# Side-chain replacements in an antibody Fv against heat-shock protein 101

The target was heat-shock protein 101 from the Terrabacteria group, possibly a single domain of it: MKCFSDPYLTLSFINTKLRDQYASLDVLCEDLNLNKEEVLKQLKTIDYIYDETKNAFVYRQMHSF

The starting binder was an antibody Fv: VH: EVQLVQSGAEVKKPGASVKVSCKASGYNIIYFDLHWVRQAPGQGLEWIGYILPFIGDPTYRRKFQGRVTMTADTSTSTVYMELSSLRSEDTAVYYCARGLGNYKYGGVFAYWGQGTLVTVSS VL: DVQVTQSPSSLSASVGDRVTITCRSSQSLVDVSGINYLSWYLHKPGKAPQLLIYEASTRASGVPDRFSGSGSGTDFTLTISSLQPEDFATYYCQQYYSVPYTFGQGTKVEIK

Folding the sequences together gives this model.
């Protein structure tokens, strides 16, 4: 499957799957046939970066607001 | 203002099915998971599961697997929960609920429907 | 599955009293960043539940200051510093660390 054209849909989908079903982004991308580099690039356009310790995409400026 | 408005009370016989609707307004349902929670008389709150409305992807609590079906109609901003093979123990108020946010806050139920009483009696 | 258990099951108190309700989880609810995945709700008959506290200690918007939450890991507390007549309700803790999400059995608070 491919990323959605809307990065916020991709964010919601990926983070929900990481929360409930997949232990890592690598396992998620392999199982769902997603290109990891495309996911990372798309979510970076909305300032979300993958945090391995949280197993989630998080907003880059978590303390600013 | 986020609002969740549910369908009206239902009375059913054992073995029947019930389908409860939850119409959302004040936000776009495709960006948030929507949960269902019930409360039987004299009991606590019990989580049933959730759906990701955009892709129609549900996750159910194991005890309901095989009897519950959650669906979404994004064009009408409505989520449905259908429970089949009803028993008297399924008598409860059923709530739809949305999290404060997506992801980890999807389980922080900030917004609730008004509840739908489903009564199962012979 | 993660279970959460509340104590007490019910209590009676007077207006102005300090009320404390505890919630214990069968597994730790804190992540590596120190965030606790524990919420508290107020529920009155005939009404939908109302979110009071999330992340163990963060008050939801519009919730009065008399409600506070504390604790980390497996042991959590909801405190009502000065009970008001409108606080007669059943209170639930809920974990959202992992599915299935689970609620405590509830604590019924009755006003004397």
């Amino acid at each position: 499957m491919k990323c959605f054209s809307d990065p916020y849909l991709t964010l919601s989908f990926i983070n929900t799957k990481l929360r409930d079903q997949y232990a890592s982004l690598d396992v998620l991308c392999e199982d769902l046939n997603l290109n990891k580099e495309e996911v990372l690039k798309q979510l970076k356009t909305i300032d979300y970066i993958y945090d391995e310790t949280k197993n989630a995409f998080v907003y880059r400026q978590m303390h600013s607001f | 203002e986020v609002q969740l408005v549910q369908s009206g009370a239902e009375v059913k016989k054992p073995g029947a099915s019930v389908k409860v609707s939850c119409k959302a307004s004040g936000y776009n349902i495709i960006y948030f998971d929507l949960h269902w929670v019930r409360q039987a008389p004299g009991q606590g709150l019990e989580w049933i599961g959730y759906i990701l409305p955009f892709i129609g992807d549900p996750t159910y609590r194991r005890k309901f697997q095989g009897r519950v079906t959650m669906t979404a109609d994004t064009s009408t901003s409505t989520v449905y929960m259908e429970l089949s093979s009803l028993r008297s123990e399924d008598t409860a108020v059923y709530y739809c609920a949305r999290g404060l946010g997506n992801y980890k806050y999807g389980g922080v139920f900030a917004y609730w429907g008004q509840g739908t009483l489903v009564t199962v009696s012979s | 599955d993660v279970q959460v258990t509340q104590s007490p099951s019910s209590l009676s108190a007077s207006v102005g009293d300090r009320v404390t309700i505890t919630c214990r989880s069968s597994q730790s609810l804190v992540d590596v960043s120190g965030i606790n995945y524990l919420s508290w709700y107020l529920h009155k008959p005939g009404k939908a539940p109302q979110l009071l506290i999330y992340e163990a200690s963060t008050r939801a918007s519009g919730v009065p200051d008399r409600f506070s939450g504390s604790g980390s890991g497996t042991d959590f507390t909801l405190t009502i510093s000065s009970l008001q007549p409108e606080d007669f309700a059943t209170y639930y803790c809920q974990q959202y660390y992992s599915v299935p999400y689970t609620f405590g059995q509830g604590t019924k608070v009755e006003i004397k």

The site centered on a target helix running from Tyr8 to Asp20. Its Leu9 and Phe13 formed a hydrophobic patch with the loop residue Phe4, while Lys17, Arg19 and Asp20 made up a charged end. A second segment, from Thr53 to Ala56, lay alongside.

Binder residues are marked HC (heavy chain) or LC (light chain), and unmarked residues belong to the target. Numbering is sequential along each chain. All structures and changes in binding described here were computed, and none was measured. Each mutant was compared with the parent sequence, meaning the best design up to that point.

## 1. HC Y103L

HC Tyr103, in CDR-H3, rested against Asn15, Arg19 and Ala56 and made a backbone hydrogen bond to Arg19. Leucine here was predicted to destabilize the complex severely. The mutant gave no reliable pose, but leucine may have been a poor substitute for a broad ring lying against flat amide and guanidinium groups.

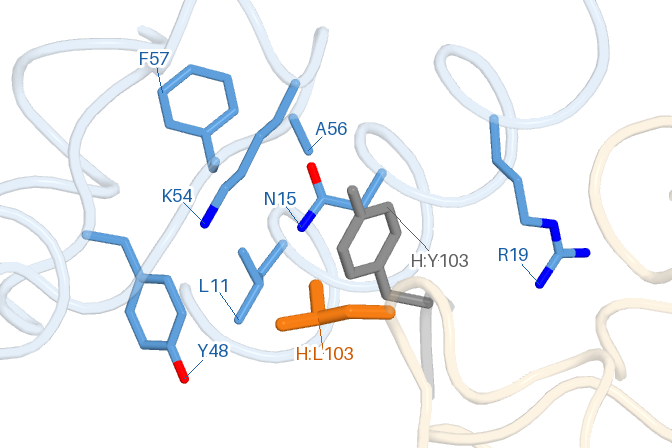
HC Y103L, with the old side chain in gray, the new one in orange, and target residues including Asn15, Arg19 and Ala56 in blue. Each close-up shows one of several predicted models, with close polar atoms joined by dashes; the text follows the consensus of the predictions, so the two can differ.

## 2. HC D57E

HC Asp57, in CDR-H2, formed a salt bridge with Lys17. Lengthening it to glutamate was predicted to destabilize the complex, and the new contacts could not be assigned with confidence. Since the charge was unchanged, the extra reach or flexibility was the likelier problem.

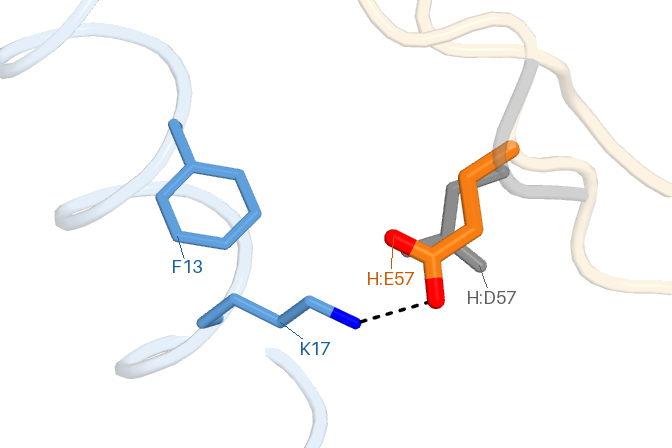
HC D57E beside target Phe13 and Lys17.

## 3. HC Y31T/LC S33K

HC Tyr31, in CDR-H1, covered Asp6, Tyr8 and Leu9, with a hydrogen bond to Asp6 and a backbone hydrogen bond to Ser12. LC Ser33, in CDR-L1, hydrogen-bonded to Lys54.

A large destabilization was predicted, with no dependable structure. Threonine may have been too short to cover the same surface, and the new lysine may have repelled Lys54, but the two effects could not be separated.

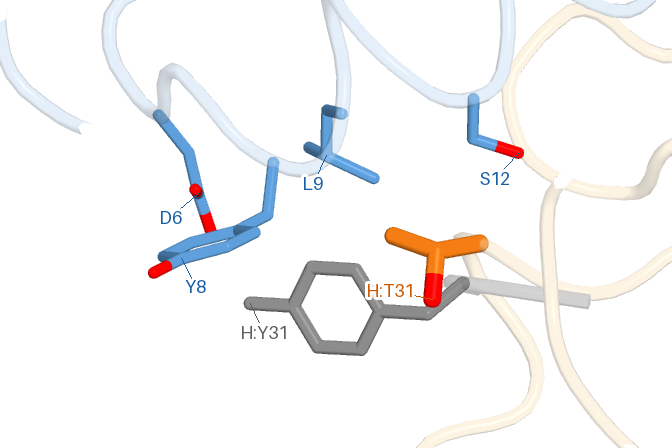
HC Y31T, laid onto the earlier design's pose, near target Asp6, Tyr8, Leu9 and Ser12.

## 4. LC S33Y/Y101K

Both replacements changed hydrogen-bond partners of basic target residues: LC Ser33 met Lys54, and LC Tyr101, in CDR-L3, met Arg19. Together they were predicted to destabilize the complex strongly. The binding geometry was uncertain, so repulsion between the new lysine and Arg19, or crowding by the new tyrosine, remained only possible explanations.

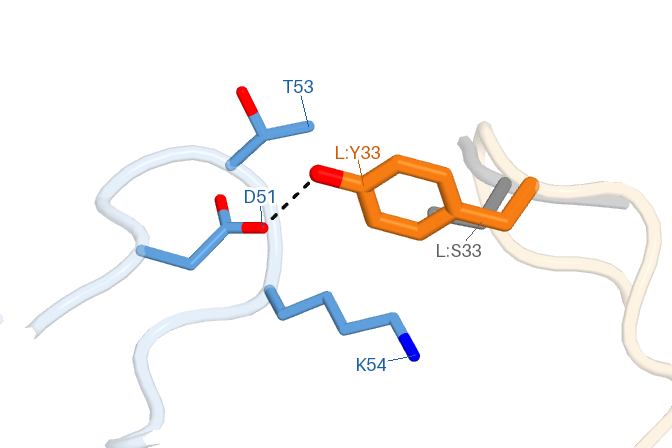
LC S33Y with target Asp51, Thr53 and Lys54.

## 5. HC I55P

HC Ile55, in CDR-H2, sat against Phe4 and Phe13. Proline was predicted to stabilize the complex greatly, and this mutant became the parent sequence.

The proline touched the same two rings, while LC Ser33 lost its hydrogen bond to Lys54, so the contacts did not explain the gain. Proline restricts the backbone, and it may have held the loop in a suitable shape while still offering a nonpolar surface.

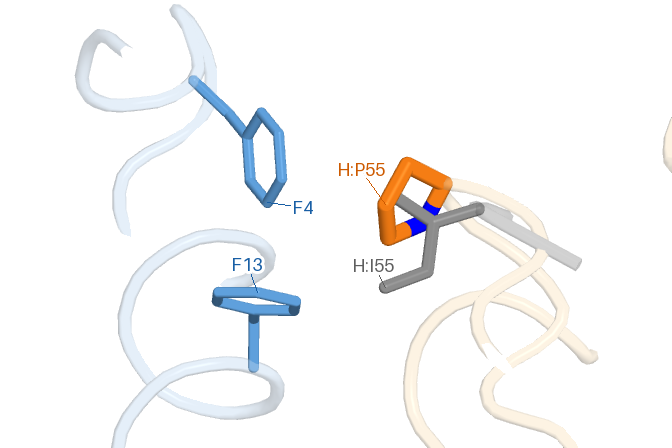
HC I55P next to target Phe4 and Phe13.

## 6. HC P55G

Glycine took the place of HC Pro55, which lay against Phe4 and Phe13. The prediction was a much less stable complex, and no trustworthy pose emerged. Glycine has no side chain to offer the phenylalanines and frees the backbone, so the result fitted the idea that this position benefited from both packing and rigidity.

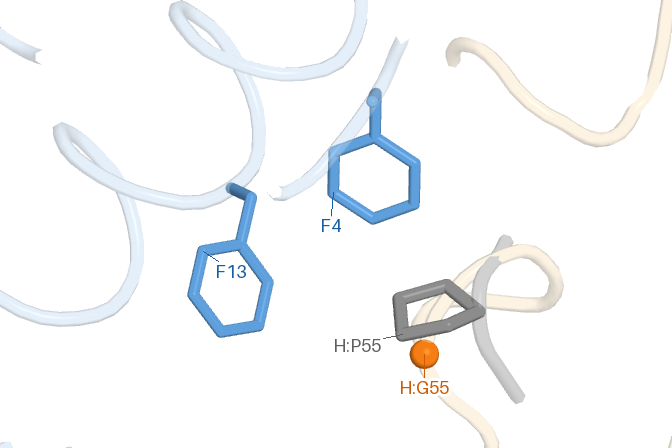
HC P55G with target Phe4 and Phe13.

## 7. HC I30L/D33E

In CDR-H1, HC Ile30 contacted Leu9 and HC Asp33 formed a salt bridge with Arg19. This pair of replacements was predicted to stabilize the complex, and both were carried forward.

HC Leu30 only grazed Leu9, while HC Glu33 kept the salt bridge. The longer acid may have met Arg19 at a more comfortable distance, although neither replacement was tested alone.

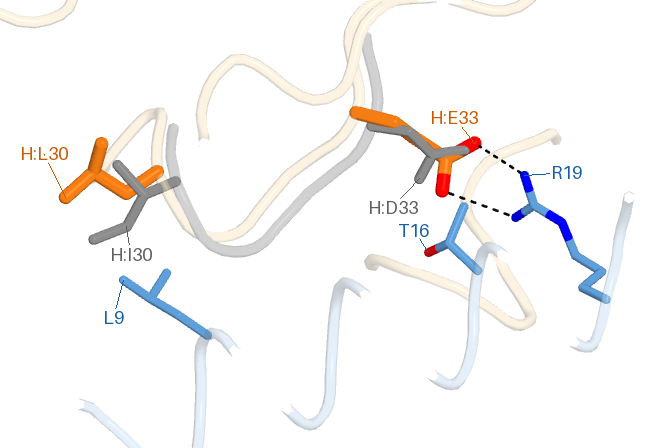
HC I30L/D33E with target Leu9, Thr16 and Arg19.

## 8. HC Y50K/N102Q

HC Tyr50, in CDR-H2, lay over Thr16 and Asp20 and hydrogen-bonded to Asp20. HC Asn102, in CDR-H3, just brushed Ser12. The double mutant was predicted to destabilize the complex badly and could not be placed reliably on the target.

Lysine could in principle pair with Asp20, but it removed an aromatic surface and probably brought positive charge near Arg19. The share due to the glutamine was unknown.

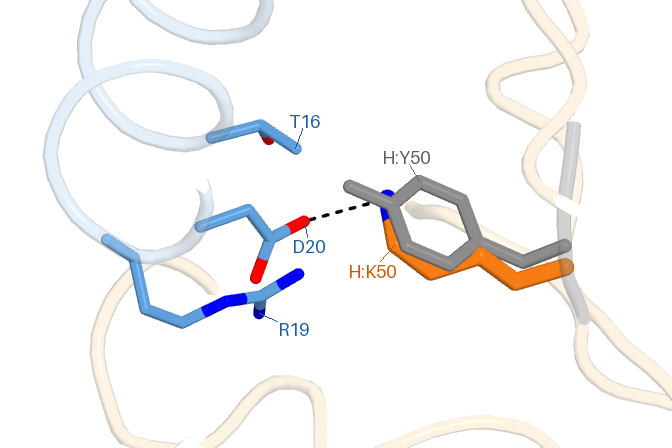
HC Y50K near target Thr16, Arg19 and Asp20.

## 9. HC P55I/Y103D

HC Pro55, on Phe4 and Phe13, went back to isoleucine, and HC Tyr103, on Asn15 and Arg19, became aspartate. Predicted stability fell sharply.

HC Ile55 still touched both phenylalanines, though HC Asp57 lost a contact it had made with Phe13. HC Asp103 kept the backbone hydrogen bond to Arg19 but lost the ring's packing and formed no salt bridge in return. Both replacements probably contributed, given mutants 1 and 5.

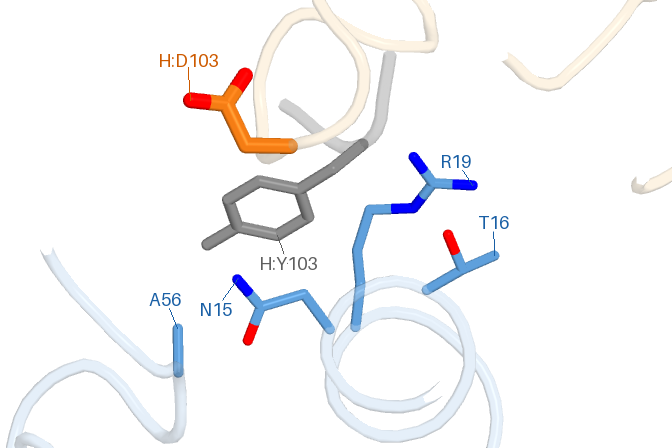
HC Y103D with target Asn15, Thr16, Arg19 and Ala56.

## 10. HC E33D/D57E

This mutant shortened HC Glu33, the partner of Arg19, and lengthened HC Asp57, which paired with Lys17 and touched Phe13. The exchange was predicted to destabilize the complex heavily.

Both salt bridges survived. HC Glu57 no longer touched Phe13, and HC Leu30 settled onto Leu9, changes that hardly accounted for so large a loss. Taken with mutants 2 and 7, the result suggested that each bridge had a preferred side-chain length.

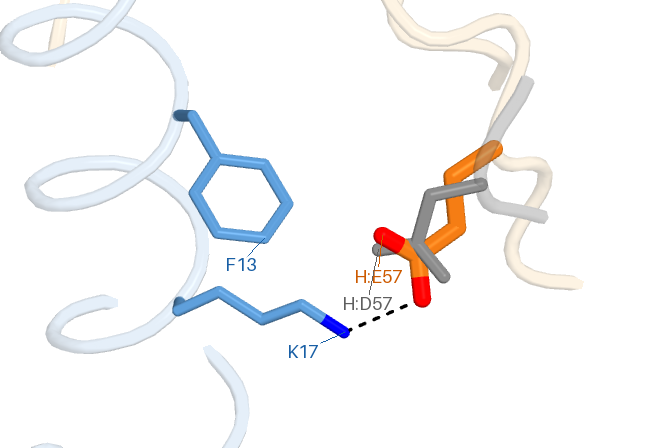
HC D57E alongside target Phe13 and Lys17.

## 11. HC Y31H/G107V

HC Tyr31 spanned Asp6, Tyr8 and Leu9, whereas HC Gly107, in CDR-H3, had no consistent target contact. The two replacements were predicted to stabilize the complex and entered the parent sequence.

HC His31 preserved the tyrosine's packing and its hydrogen bonds to Asp6 and Ser12, and HC Val107 lightly touched Arg19. Elsewhere, HC Glu33 gained a hydrogen bond to Thr16, HC Leu30 packed against Leu9, and HC Asn102 reached Leu11. HC Pro55 lost contact with Phe4, as did HC Asp57 with Phe13. A smaller ring or a stiffer CDR-H3 may have reseated the binder, but neither could be credited alone.

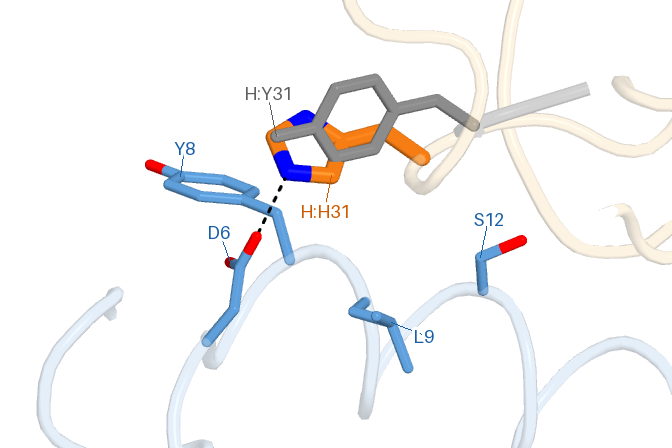
HC Y31H with target Asp6, Tyr8, Leu9 and Ser12.

## 12. HC Y50Q/LC Y101K

HC Tyr50 covered Thr16 and Asp20, and LC Tyr101 leaned on Asp20 while hydrogen-bonding to it and to Arg19. Replacing both was predicted to destabilize the complex greatly.

HC Gln50 retained a hydrogen bond to Asp20 but lost the packing. LC Lys101 formed a salt bridge with Asp20, yet sat close to the positive Arg19. The new ion pair apparently could not repay that repulsion and the loss of two rings.

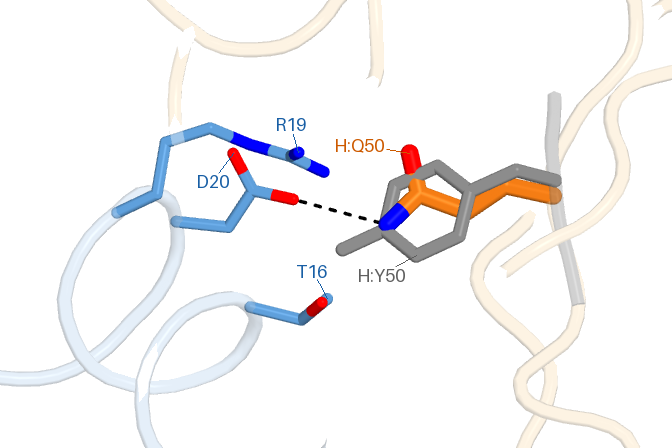
HC Y50Q beside target Thr16, Arg19 and Asp20.

## 13. HC E33Y

HC Glu33 held a salt bridge to Arg19 and a hydrogen bond to Thr16. With tyrosine there, the complex was predicted to be far less stable.

The ring lay against Thr16 but made neither polar interaction. HC Leu30 and HC His31 came off Leu9, HC Leu52 traded Thr16 for Leu9, and HC Pro55 regained Phe4. Losing the charge was a likely cause, perhaps compounded by bulk that shifted the neighbors.

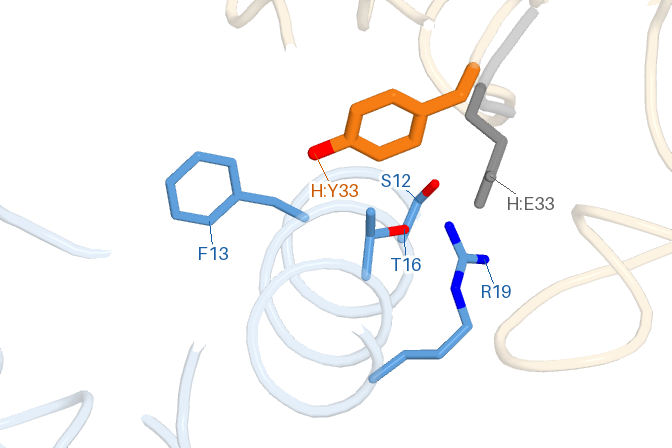
HC E33Y among target Ser12, Phe13, Thr16 and Arg19.

## 14. HC Y50K/Y103T

HC Tyr50 still contacted Thr16 and Asp20. HC Tyr103 by now touched Asn15, Arg19, Asn55 and Ala56, and had added a hydrogen bond to the backbone of Lys54. A severe destabilization was predicted for this mutant.

Its pose was too uncertain to read contacts from. Lost aromatic packing was a plausible cause, consistent with the earlier mutants that removed either tyrosine.

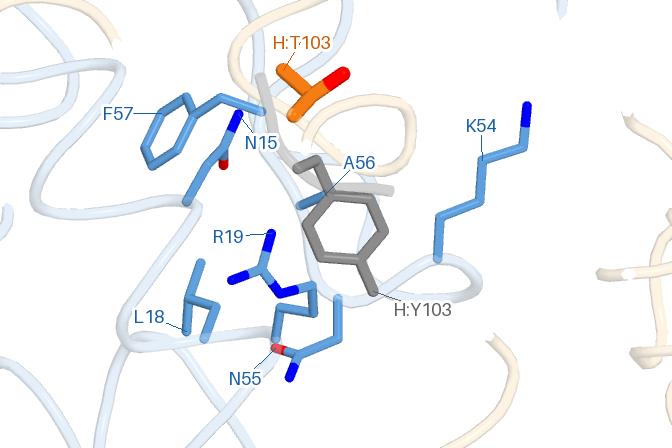
HC Y103T with target residues including Asn15, Arg19, Lys54, Asn55 and Ala56.

## 15. HC L30K

HC Leu30 rested on Leu9. Lysine left the predicted stability essentially unchanged, so the parent sequence was kept. HC Lys30 also contacted Leu9, presumably through its hydrocarbon stem, leaving the charged tip free to face solvent.

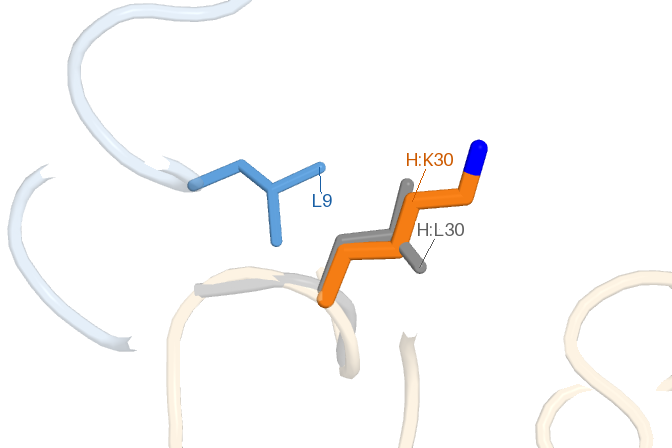
HC L30K next to target Leu9.

## 16. LC S33T

In the parent sequence, LC Ser33 was again hydrogen-bonded to Lys54. Threonine was predicted neither to stabilize nor to destabilize the complex appreciably, and it was not adopted. It kept the hydrogen bond and added some packing against Lys54, which may have been worth little on such a flexible side chain.

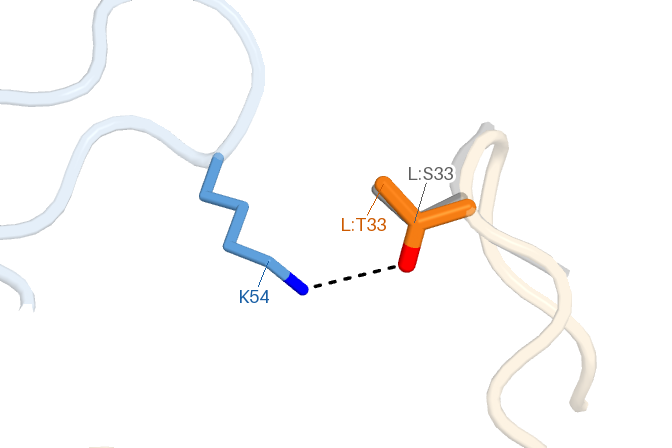
LC S33T next to target Lys54.

## The resulting design and the target's preferences

The best design overall carried HC I30L/Y31H/D33E/I55P/G107V with an unchanged LC, and it was predicted to form a far more stable complex than the starting Fv: VH: EVQLVQSGAEVKKPGASVKVSCKASGYNILHFELHWVRQAPGQGLEWIGYILPFPGDPTYRRKFQGRVTMTADTSTSTVYMELSSLRSEDTAVYYCARGLGNYKYGVVFAYWGQGTLVTVSS VL: DVQVTQSPSSLSASVGDRVTITCRSSQSLVDVSGINYLSWYLHKPGKAPQLLIYEASTRASGVPDRFSGSGSGTDFTLTISSLQPEDFATYYCQQYYSVPYTFGQGTKVEIK

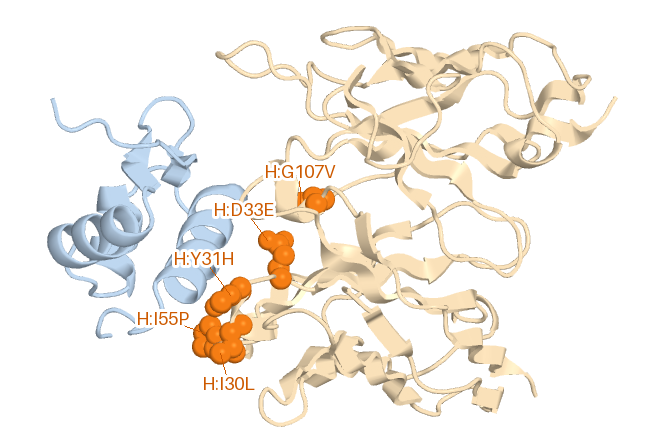
The whole final complex, with the target in pale blue, the binder in pale orange, and the side chains that differ from the start as orange spheres.

At the charged end of the helix, the predictions favored acids of matched length: glutamate at HC 33 for Arg19 and Thr16, and aspartate at HC 57 for Lys17. Around them they favored tyrosines at HC 103, HC 50 and LC 101, which combined packing with hydrogen bonds. The evidence was most direct for HC 103, since the other two were changed only in double mutants.

On the hydrophobic patch, proline at HC 55 gave the clearest single predicted gain. HC Leu52 and HC Phe54 packed nearby but were never varied. Histidine at HC 31 was favored together with valine at HC 107. There was some latitude at HC 30, where leucine or lysine could cover Leu9, and at LC 33, where serine or threonine could supply a hydroxyl to Lys54.

The predictions argued against glycine at HC 55, tyrosine in place of the acid at HC 33, and smaller nonaromatic residues at HC 103. Every mutant with lysine at HC 50 or LC 101 also fared poorly, which suggested avoiding positive charge near Asp20 while Arg19 sat beside it.